User: A loop tyrosine, flanked by an asparagine and an alanine, stands out where a nanobody meets this target, a CAP domain-containing protein from Actinomycetes.

Target sequence: MTSLEKQVFDNVNAQRTANGCAALVVDASLQKAAHDYAAEMVRTHNFSHTSASGKSPTDRVKDAGYTRGGVGENIAMGFEGDPNGVVNNATYGWMSSSGHRANILNCGYTRTGVGYDSGNIDPNYADGSWVQVFG

Starting nanobody: EVQLVESGGGLVQAGGFLRLSCELRGSDFKYIIMAWFRQAPGKEREFVAGMGKKATYAEFVKGRFTISRDNAKSTVYLQMSSLKPEDTAIYFCARLKPYGSVYVPEDYEYWGRGTQVTVSS

The two are predicted to dock like this:
Amino acid sequence: MTSLEKQVFDNVNAQRTANGCAALVVDASLQKAAHDYAAEMVRTHNFSHTSASGKSPTDRVKDAGYTRGGVGENIAMGFEGDPNGVVNNATYGWMSSSGHRANILNCGYTRTGVGYDSGNIDPNYADGSWVQVFG
Amino acid sequence: EVQLVESGGGLVQAGGFLRLSCELRGSDFKYIIMAWFRQAPGKEREFVAGMGKKATYAEFVKGRFTISRDNAKSTVYLQMSSLKPEDTAIYFCARLKPYGSVYVPEDYEYWGRGTQVTVSS
């Protein structure tokens, strides 16, 4: 887990504990899946939960060795190197989007991985590719 | 409350120039995409230029208009030159929804009231 990935992880866990959920722990397979997908979205210029080769978040975590079911995924592009913005920005952060917030505040998740790539997914948007996977 | 405040419109002769300004109030400015649209009487609102990380231009104004931003002032500008009577319209600024399409007016969630540009022949 890189420094910026850890800062996303810490910001998400702060939100979880403030809202009555247990903090997530890093899972090595989820971490690999999230990190690799953040880079893949940059390489393929594809901002989607479905990869350019047609793989779902479930497929990607299984490919990385994750054997449990029931995964969720949050993605973002932009924010440059601002992990607090990704989670907490009042206009565009994950906590300001009901679908993304629902993943963060799902107390049933216990494991996570976070990916960041400094590259650009879409030329109209700022640099930054961010993935969080929950399990 | 999010507000977009346009200024700089007016009457100008063909071949002239104007600078439009749009200030965004009540919102983060750093990560957003802002755009200018225009609407002539009896026509649909159409994309003119967008400003995110880079500038994007409609084909009909490319080379004549320049969009820019000043993050310290939370403002986007449209520098218009070589104006033609066909450029006569109300010019609106707008803020794009997260991950919206720059060219699609339905993907813009906040709009200014507009500023009139009139180009006389």
């Amino acid at each position: 887990m890189t420094s910026l990935e850890k800062q996303v992880f810490d910001n998400v866990n702060a939100q979880r504990t403030a809202n009555g959920c247990a903090a997530l722990v890093v899972d090595a397979s989820l971490q690999k899946a999230a990190h690799d997908y953040a880079a893949e979205m940059v390489r393929t210029h594809n901002f989607s939960h479905t990869s350019a080769s047609g793989k779902s978040p479930t497929d990607r975590v299984k490919d990385a060795g994750y054997t449990r079911g029931g995964v969720g995924e949050n993605i973002a592009m932009g924010f440059e190197g601002d992990p607090n913005g990704v989670v907490n920005n009042a206009t565009y952060g994950w906590m300001s989007s009901s679908g993304h917030r629902a993943n963060i505040l799902n107390c049933g998740y216990t494991r996570t991985g976070v990916g960041y790539d400094s590259g650009n997914i879409d030329p109209n948007y700022a640099d930054g590719s961010w993935v969080q996977v929950f399990g | 409350e999010v507000q977009l405040v346009e200024s700089g419109g007016g009457l100008v002769q063909a071949g002239g120039f104007l600078r439009l300004s749009c200030e965004l109030r009540g919102s983060d400015f750093k990560y957003i995409i802002m755009a200018w649209f225009r609407q002539a009487p009896g026509k649909e609102r159409e994309f003119v230029a967008g400003m995110g990380k880079k500038a994007t231009y409609a084909e009909f104004v490319k080379g004549r208009f320049t969009i820019s931003r000043d993050n310290a002032k939370s403002t986007v500008y449209l520098q218009m030159s070589s104006l033609k009577p066909e450029d006569t319209a109300i010019y609106f600024c707008a803020r794009l929804k997260p991950y919206g399409s720059v060219y699609v007016p339905e993907d813009y969630e906040y709009w200014g009231r507009g500023t009139q540009v009139t180009v006389s022949s």

How do they fit together?

Advisor: Every structure and binding effect here is predicted, and none of these nanobodies has been made or tested. Numbering runs sequentially along each chain, with no antibody scheme. That tyrosine is target Y125, in a loop contacted by all three of the binder's recognition loops, the CDRs. CDR1 also meets target F79 and Y92, while CDR3 reaches target F47, A76 and M77.

User: K53H/Y99L/V102S in the binder: keep or toss, binding-wise?

Advisor: Toss; predicted binding worsens. In the parent sequence, CDR2's K53 pairs backbones with target N124 and forms a salt bridge with target D127. In CDR3, Y99 rests against target F47, A76 and M77, and V102 against target N124. A mostly neutral histidine and two smaller side chains could weaken these contacts, but the variant has no reliable pose, and the effects cannot be separated.

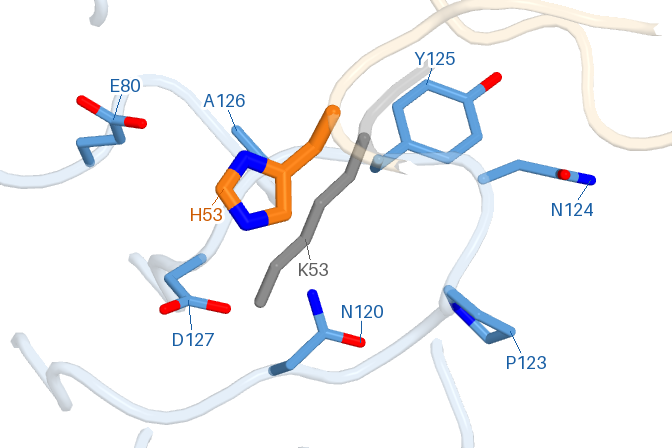
K53H near target N124, Y125 and D127, with the old side chain gray, the new one orange and target residues blue. Throughout, dashed lines are the polar contacts of just the one model drawn; the text follows the consensus of the predictions, so the two can differ.

User: Can the K30H variant out-bind the parent sequence?

Advisor: No, it is predicted to fall short. K30, in CDR1, has no steady target contact, and the variant cannot be placed with confidence, so the contacts leave this loss unexplained.

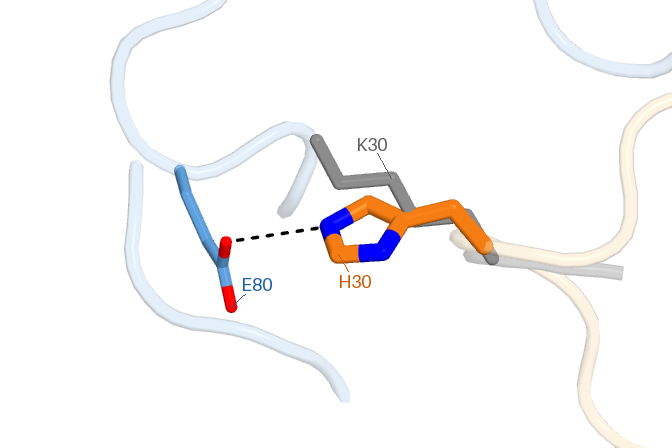
K30H beside target E80.

User: Would the Y31K variant hurt the binder's grip on the target?

Advisor: Yes, it is expected to weaken binding. CDR1's Y31 lies against target F79, D82 and Y92 and hydrogen-bonds to that aspartate. Where lysine would sit is uncertain, but a flexible, charged chain is probably a poor substitute for a ring beside two aromatic residues.

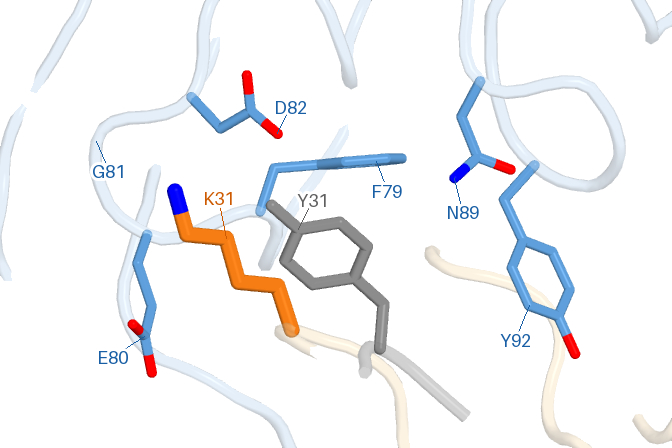
Y31K among target F79, D82 and Y92.

User: Describe how the I32F/L96P/Y103D variant binds compared with the parent sequence.

Advisor: It is predicted to bind more weakly. CDR1's I32 touches target Y92, and CDR3's L96 makes a backbone hydrogen bond to the same residue; binder Y103 has no steady partner. Phenylalanine adds bulk, proline constrains the backbone and aspartate adds charge. With no dependable pose, any of them could be responsible.

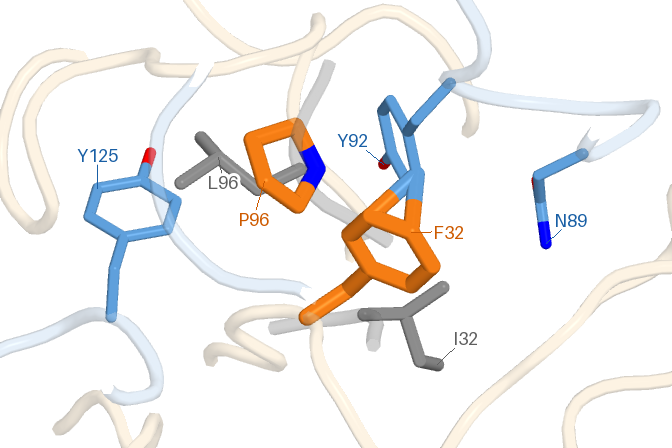
I32F and L96P near target N89, Y92 and Y125.

User: I32A/T56N: keep or toss?

Advisor: Keep; predicted binding improves, and this becomes the parent sequence. Binder A32 only grazes target Y92, where isoleucine packs against it, and N56 in CDR2 hydrogen-bonds to target N124 as threonine does. Binder S27 gains a hydrogen bond to target T91, while binder L96 loses its bond to target Y92. The smaller alanine may let CDR1 settle differently, though neither replacement is tested alone.

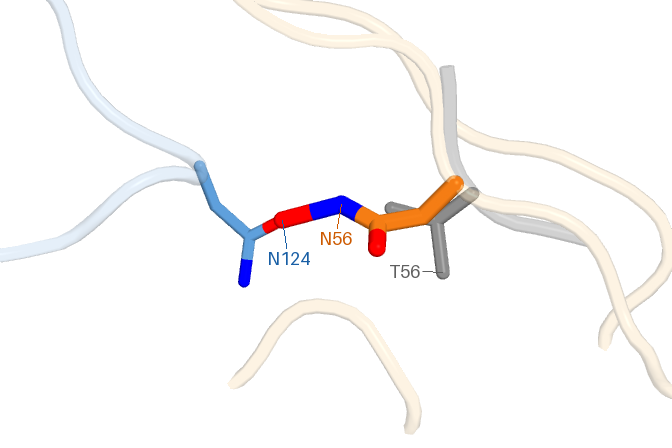
T56N beside target N124.

User: Can the Y31F variant out-bind this parent sequence?

Advisor: No, it roughly ties in the predictions, so tyrosine stays. Both rings contact target F79 and Y92. Phenylalanine adds target A126, and binder K30 gains a salt bridge with target E80, without a net benefit. This suggests that the ring matters more here than its hydroxyl.

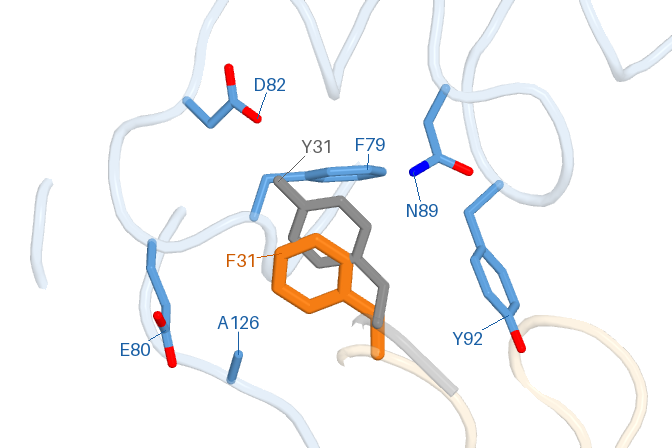
Y31F among target F79, Y92 and A126.

User: Would S27G/G100V hurt the binder's grip?

Advisor: Yes, predicted binding weakens greatly, and no trustworthy pose emerges. In the parent sequence, S27 hydrogen-bonds to target T91, and the backbone of CDR3's G100 bonds to target Y125. The first replacement removes a hydroxyl and loosens CDR1, while valine may crowd the close backbone approach that glycine allows. Either could contribute.

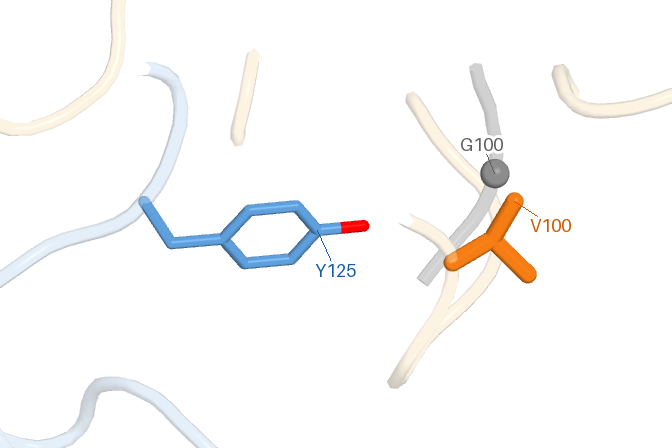
G100V beside target Y125.

User: How does the A32I/K54L/Y99L variant bind compared with the parent sequence?

Advisor: Far more weakly, by prediction. Beforehand, binder A32 skims target Y92, CDR2's K54 leans on target P123, and binder Y99 covers target F47, A76, M77 and Y125. The new arrangement is unresolved. Leucine may cover that broad patch less well than a ring, which fits both variants containing Y99L, although each carries other replacements.

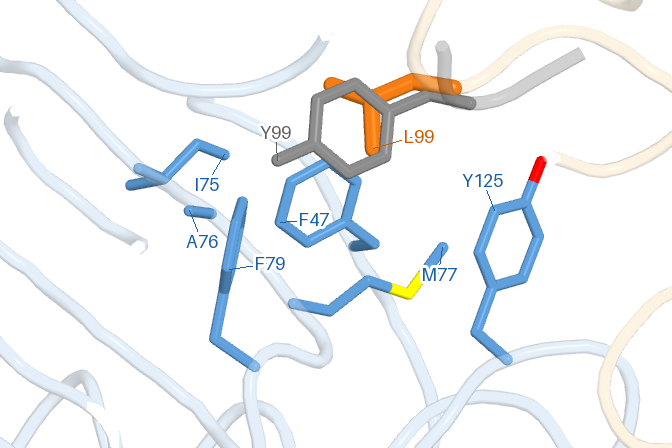
Y99L among target F47, A76, M77 and Y125.

User: Y31W: keep or toss, binding-wise?

Advisor: Keep; computed binding improves, and W31 joins the parent sequence. Tryptophan retains tyrosine's contacts with target F79 and Y92 and extends to target E80 and A126. Binder D28 also gains a backbone hydrogen bond to target T91. This single replacement earns the credit, probably because its larger ring system covers more of the aromatic patch.

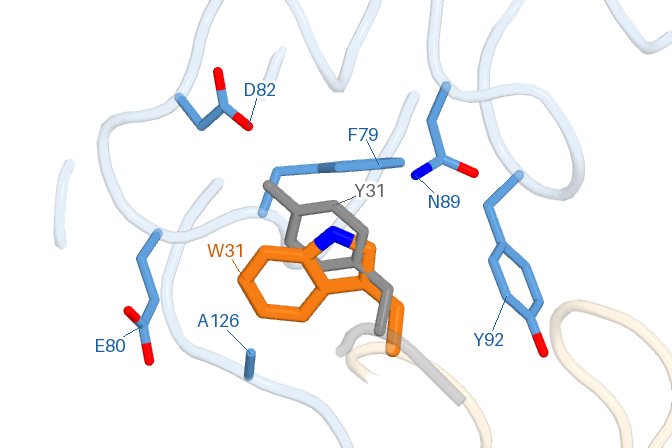
Y31W among target F79, E80, Y92 and A126.

User: Can S27Y/W31I out-bind the parent sequence?

Advisor: No, it is predicted to fall far short. It replaces both the serine bonded to target T91 and the tryptophan spanning target F79, E80, Y92 and A126, and its own contacts are too uncertain to read. Isoleucine lacks a broad, flat face, and tyrosine may be too bulky for the serine's place.

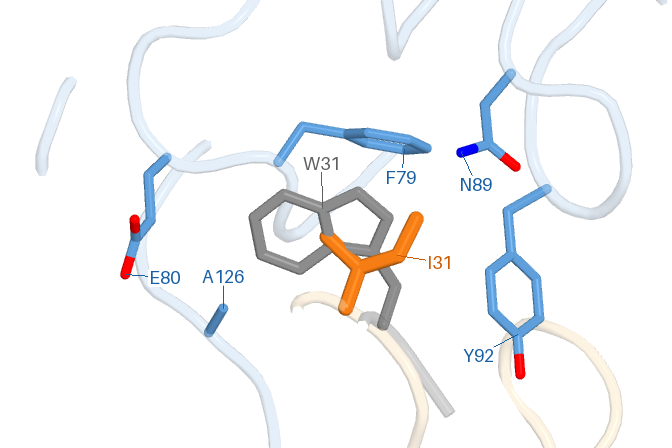
W31I near target F79, E80, Y92 and A126.

User: Would the S101T/P105E/E106A variant hurt the grip?

Advisor: No, it is expected to improve it, and all three replacements carry forward. None of these CDR3 positions touches the target steadily, before or after. Elsewhere, binder K54 gains contact with target N124, and binder Y99 loses a hydrogen bond to the backbone of target M77. A change in loop shape is possible, but the contacts do not explain the gain.

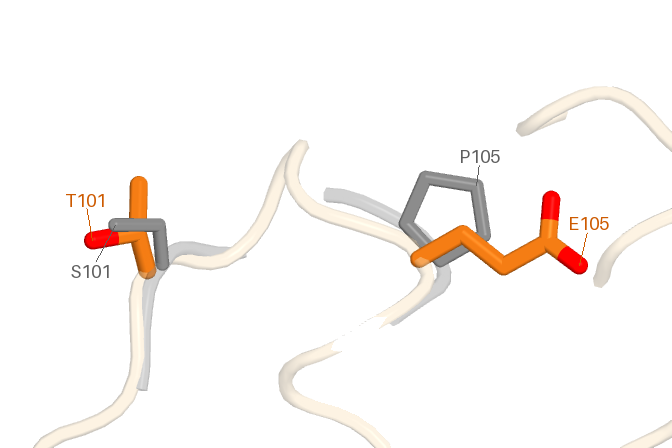
S101T and P105E, with no target residue close enough to be drawn.

User: Describe how K30Y/W31F binds compared with the parent sequence.

Advisor: Its modelled binding is weaker. Unlike the lysine, binder Y30 touches and hydrogen-bonds to target E80, and binder D28 gains contact with target Y92. Binder F31 meets the same target residues as tryptophan. The smaller ring may cover them less fully, though K30Y could also carry a cost. Added contacts do not guarantee a better prediction.

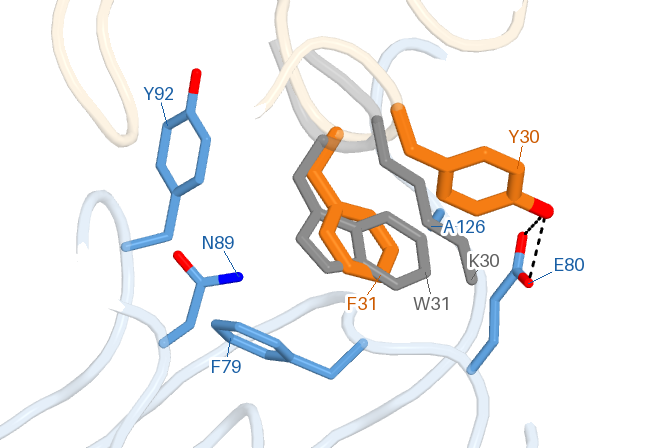
W31F and K30Y near target F79, E80 and Y92.

User: K54I/L96I: keep or toss?

Advisor: Toss; predicted binding worsens. Binder position 54 still sits against target P123 and N124, and binder position 96 still just brushes target Y125. Isoleucine branches close to the backbone, and K54I removes a charge, but the unchanged contacts reveal no cause.

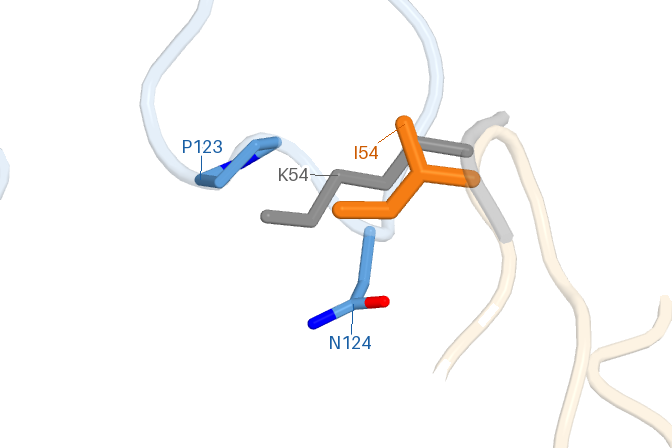
K54I beside target P123 and N124.

User: Can the W31Y/A32I/T101L variant out-bind the parent sequence?

Advisor: No, its computed binding falls short. Binder Y31 keeps target F79 and Y92 but gives up target E80 and A126. Binder I32 presses against target T91 and Y92, where alanine makes little contact, and binder position 101 still has no steady partner. Binder V102 also loses target N124. Reduced ring coverage is one plausible contributor among these changes.

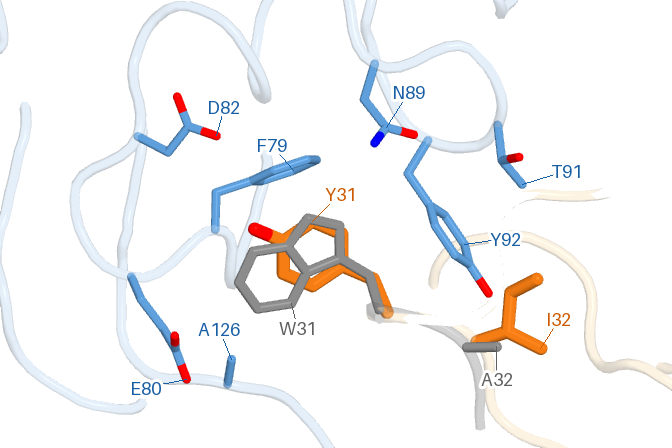
W31Y and A32I near target F79, E80, T91 and Y92.

User: Would G52H/N56G/G100L hurt the binder's grip?

Advisor: Yes, it is predicted to weaken binding sharply, leaving no convincing placement. In the parent sequence, CDR2's G52 lightly touches target N124, binder N56 hydrogen-bonds to it, and binder G100 bonds through its backbone to target Y125. Bulky residues in place of both glycines may obstruct this target loop, while N56G removes a hydrogen-bonding side chain.

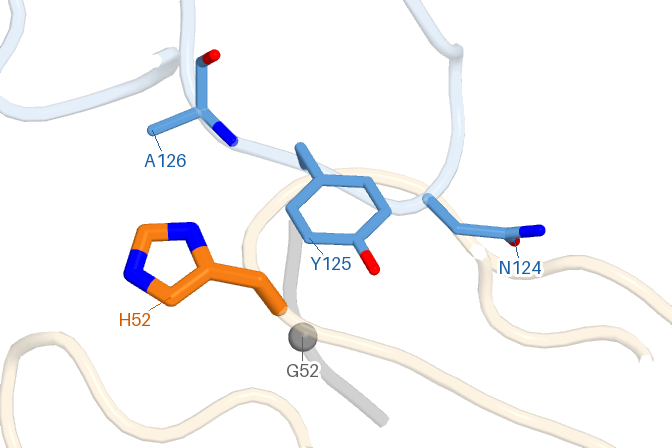
G52H near target N124, Y125 and A126.

User: Describe how the W31F/Y99F variant binds compared with the parent sequence.

Advisor: It is predicted to bind much more weakly. Binder F31 retains target F79 and Y92 but loses target E80 and A126. Binder F99 keeps target F47 and M77 and adds target A76 and F79, yet the backbone hydrogen bond to target Y125 disappears. The ring may sit differently without its hydroxyl, but that cannot be separated from the loss of tryptophan.

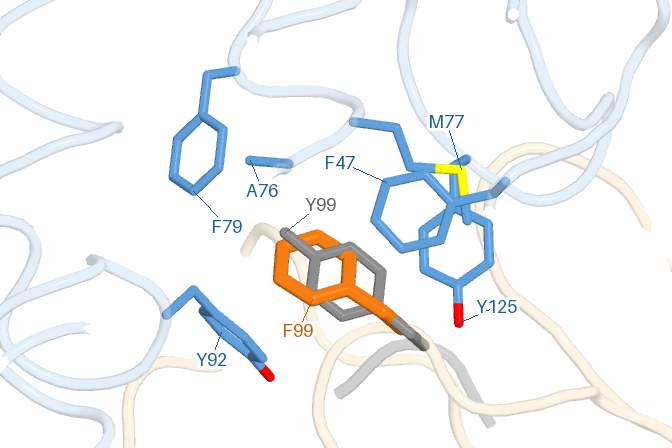
Y99F among target F47, A76, M77, F79 and Y125.

User: Which design comes out best overall?

Advisor: The one carrying Y31W/I32A/T56N/S101T/P105E/E106A. Its predicted binding is far better than the starting nanobody's, with moderate confidence in the modelled interface.

Final sequence: EVQLVESGGGLVQAGGFLRLSCELRGSDFKWAIMAWFRQAPGKEREFVAGMGKKANYAEFVKGRFTISRDNAKSTVYLQMSSLKPEDTAIYFCARLKPYGTVYVEADYEYWGRGTQVTVSS

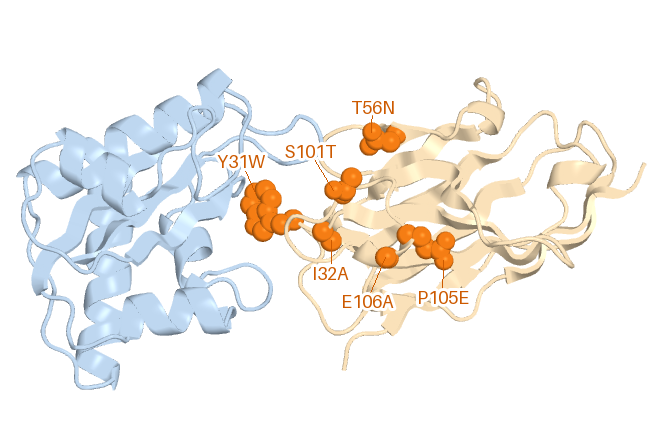
The whole final complex, with the target pale blue, the binder pale orange and side chains that differ from the start as orange spheres.

User: What does this target want from a binder?

Advisor: The predictions most clearly favor a large aromatic residue at binder position 31, against target F79, E80, Y92 and A126. Tryptophan does best, tyrosine and phenylalanine are about equal, and lysine does worse than tyrosine. Nearby, the binder's small polar S27 and D28 hydrogen-bond to target T91 and N89, and its P98 rests on target Y92.

Along the target loop from P123 to D127, the favored binder offers a positive K53 for the aspartate, a hydrogen-bonding N56, packing from I33, K54 and V102, and a backbone bond from G100. Its Y99 supplies a ring for target F47 and M77. Binder A32, N56, T101, E105 and A106 are favored only as parts of combinations.

The predictions argue against losing the ring at binder position 31, and against K30H. More tentatively, since the evidence comes from combined replacements, they favor keeping binder S27, K53, K54 and Y99, and avoiding bulk at binder positions 32, 52 and 100.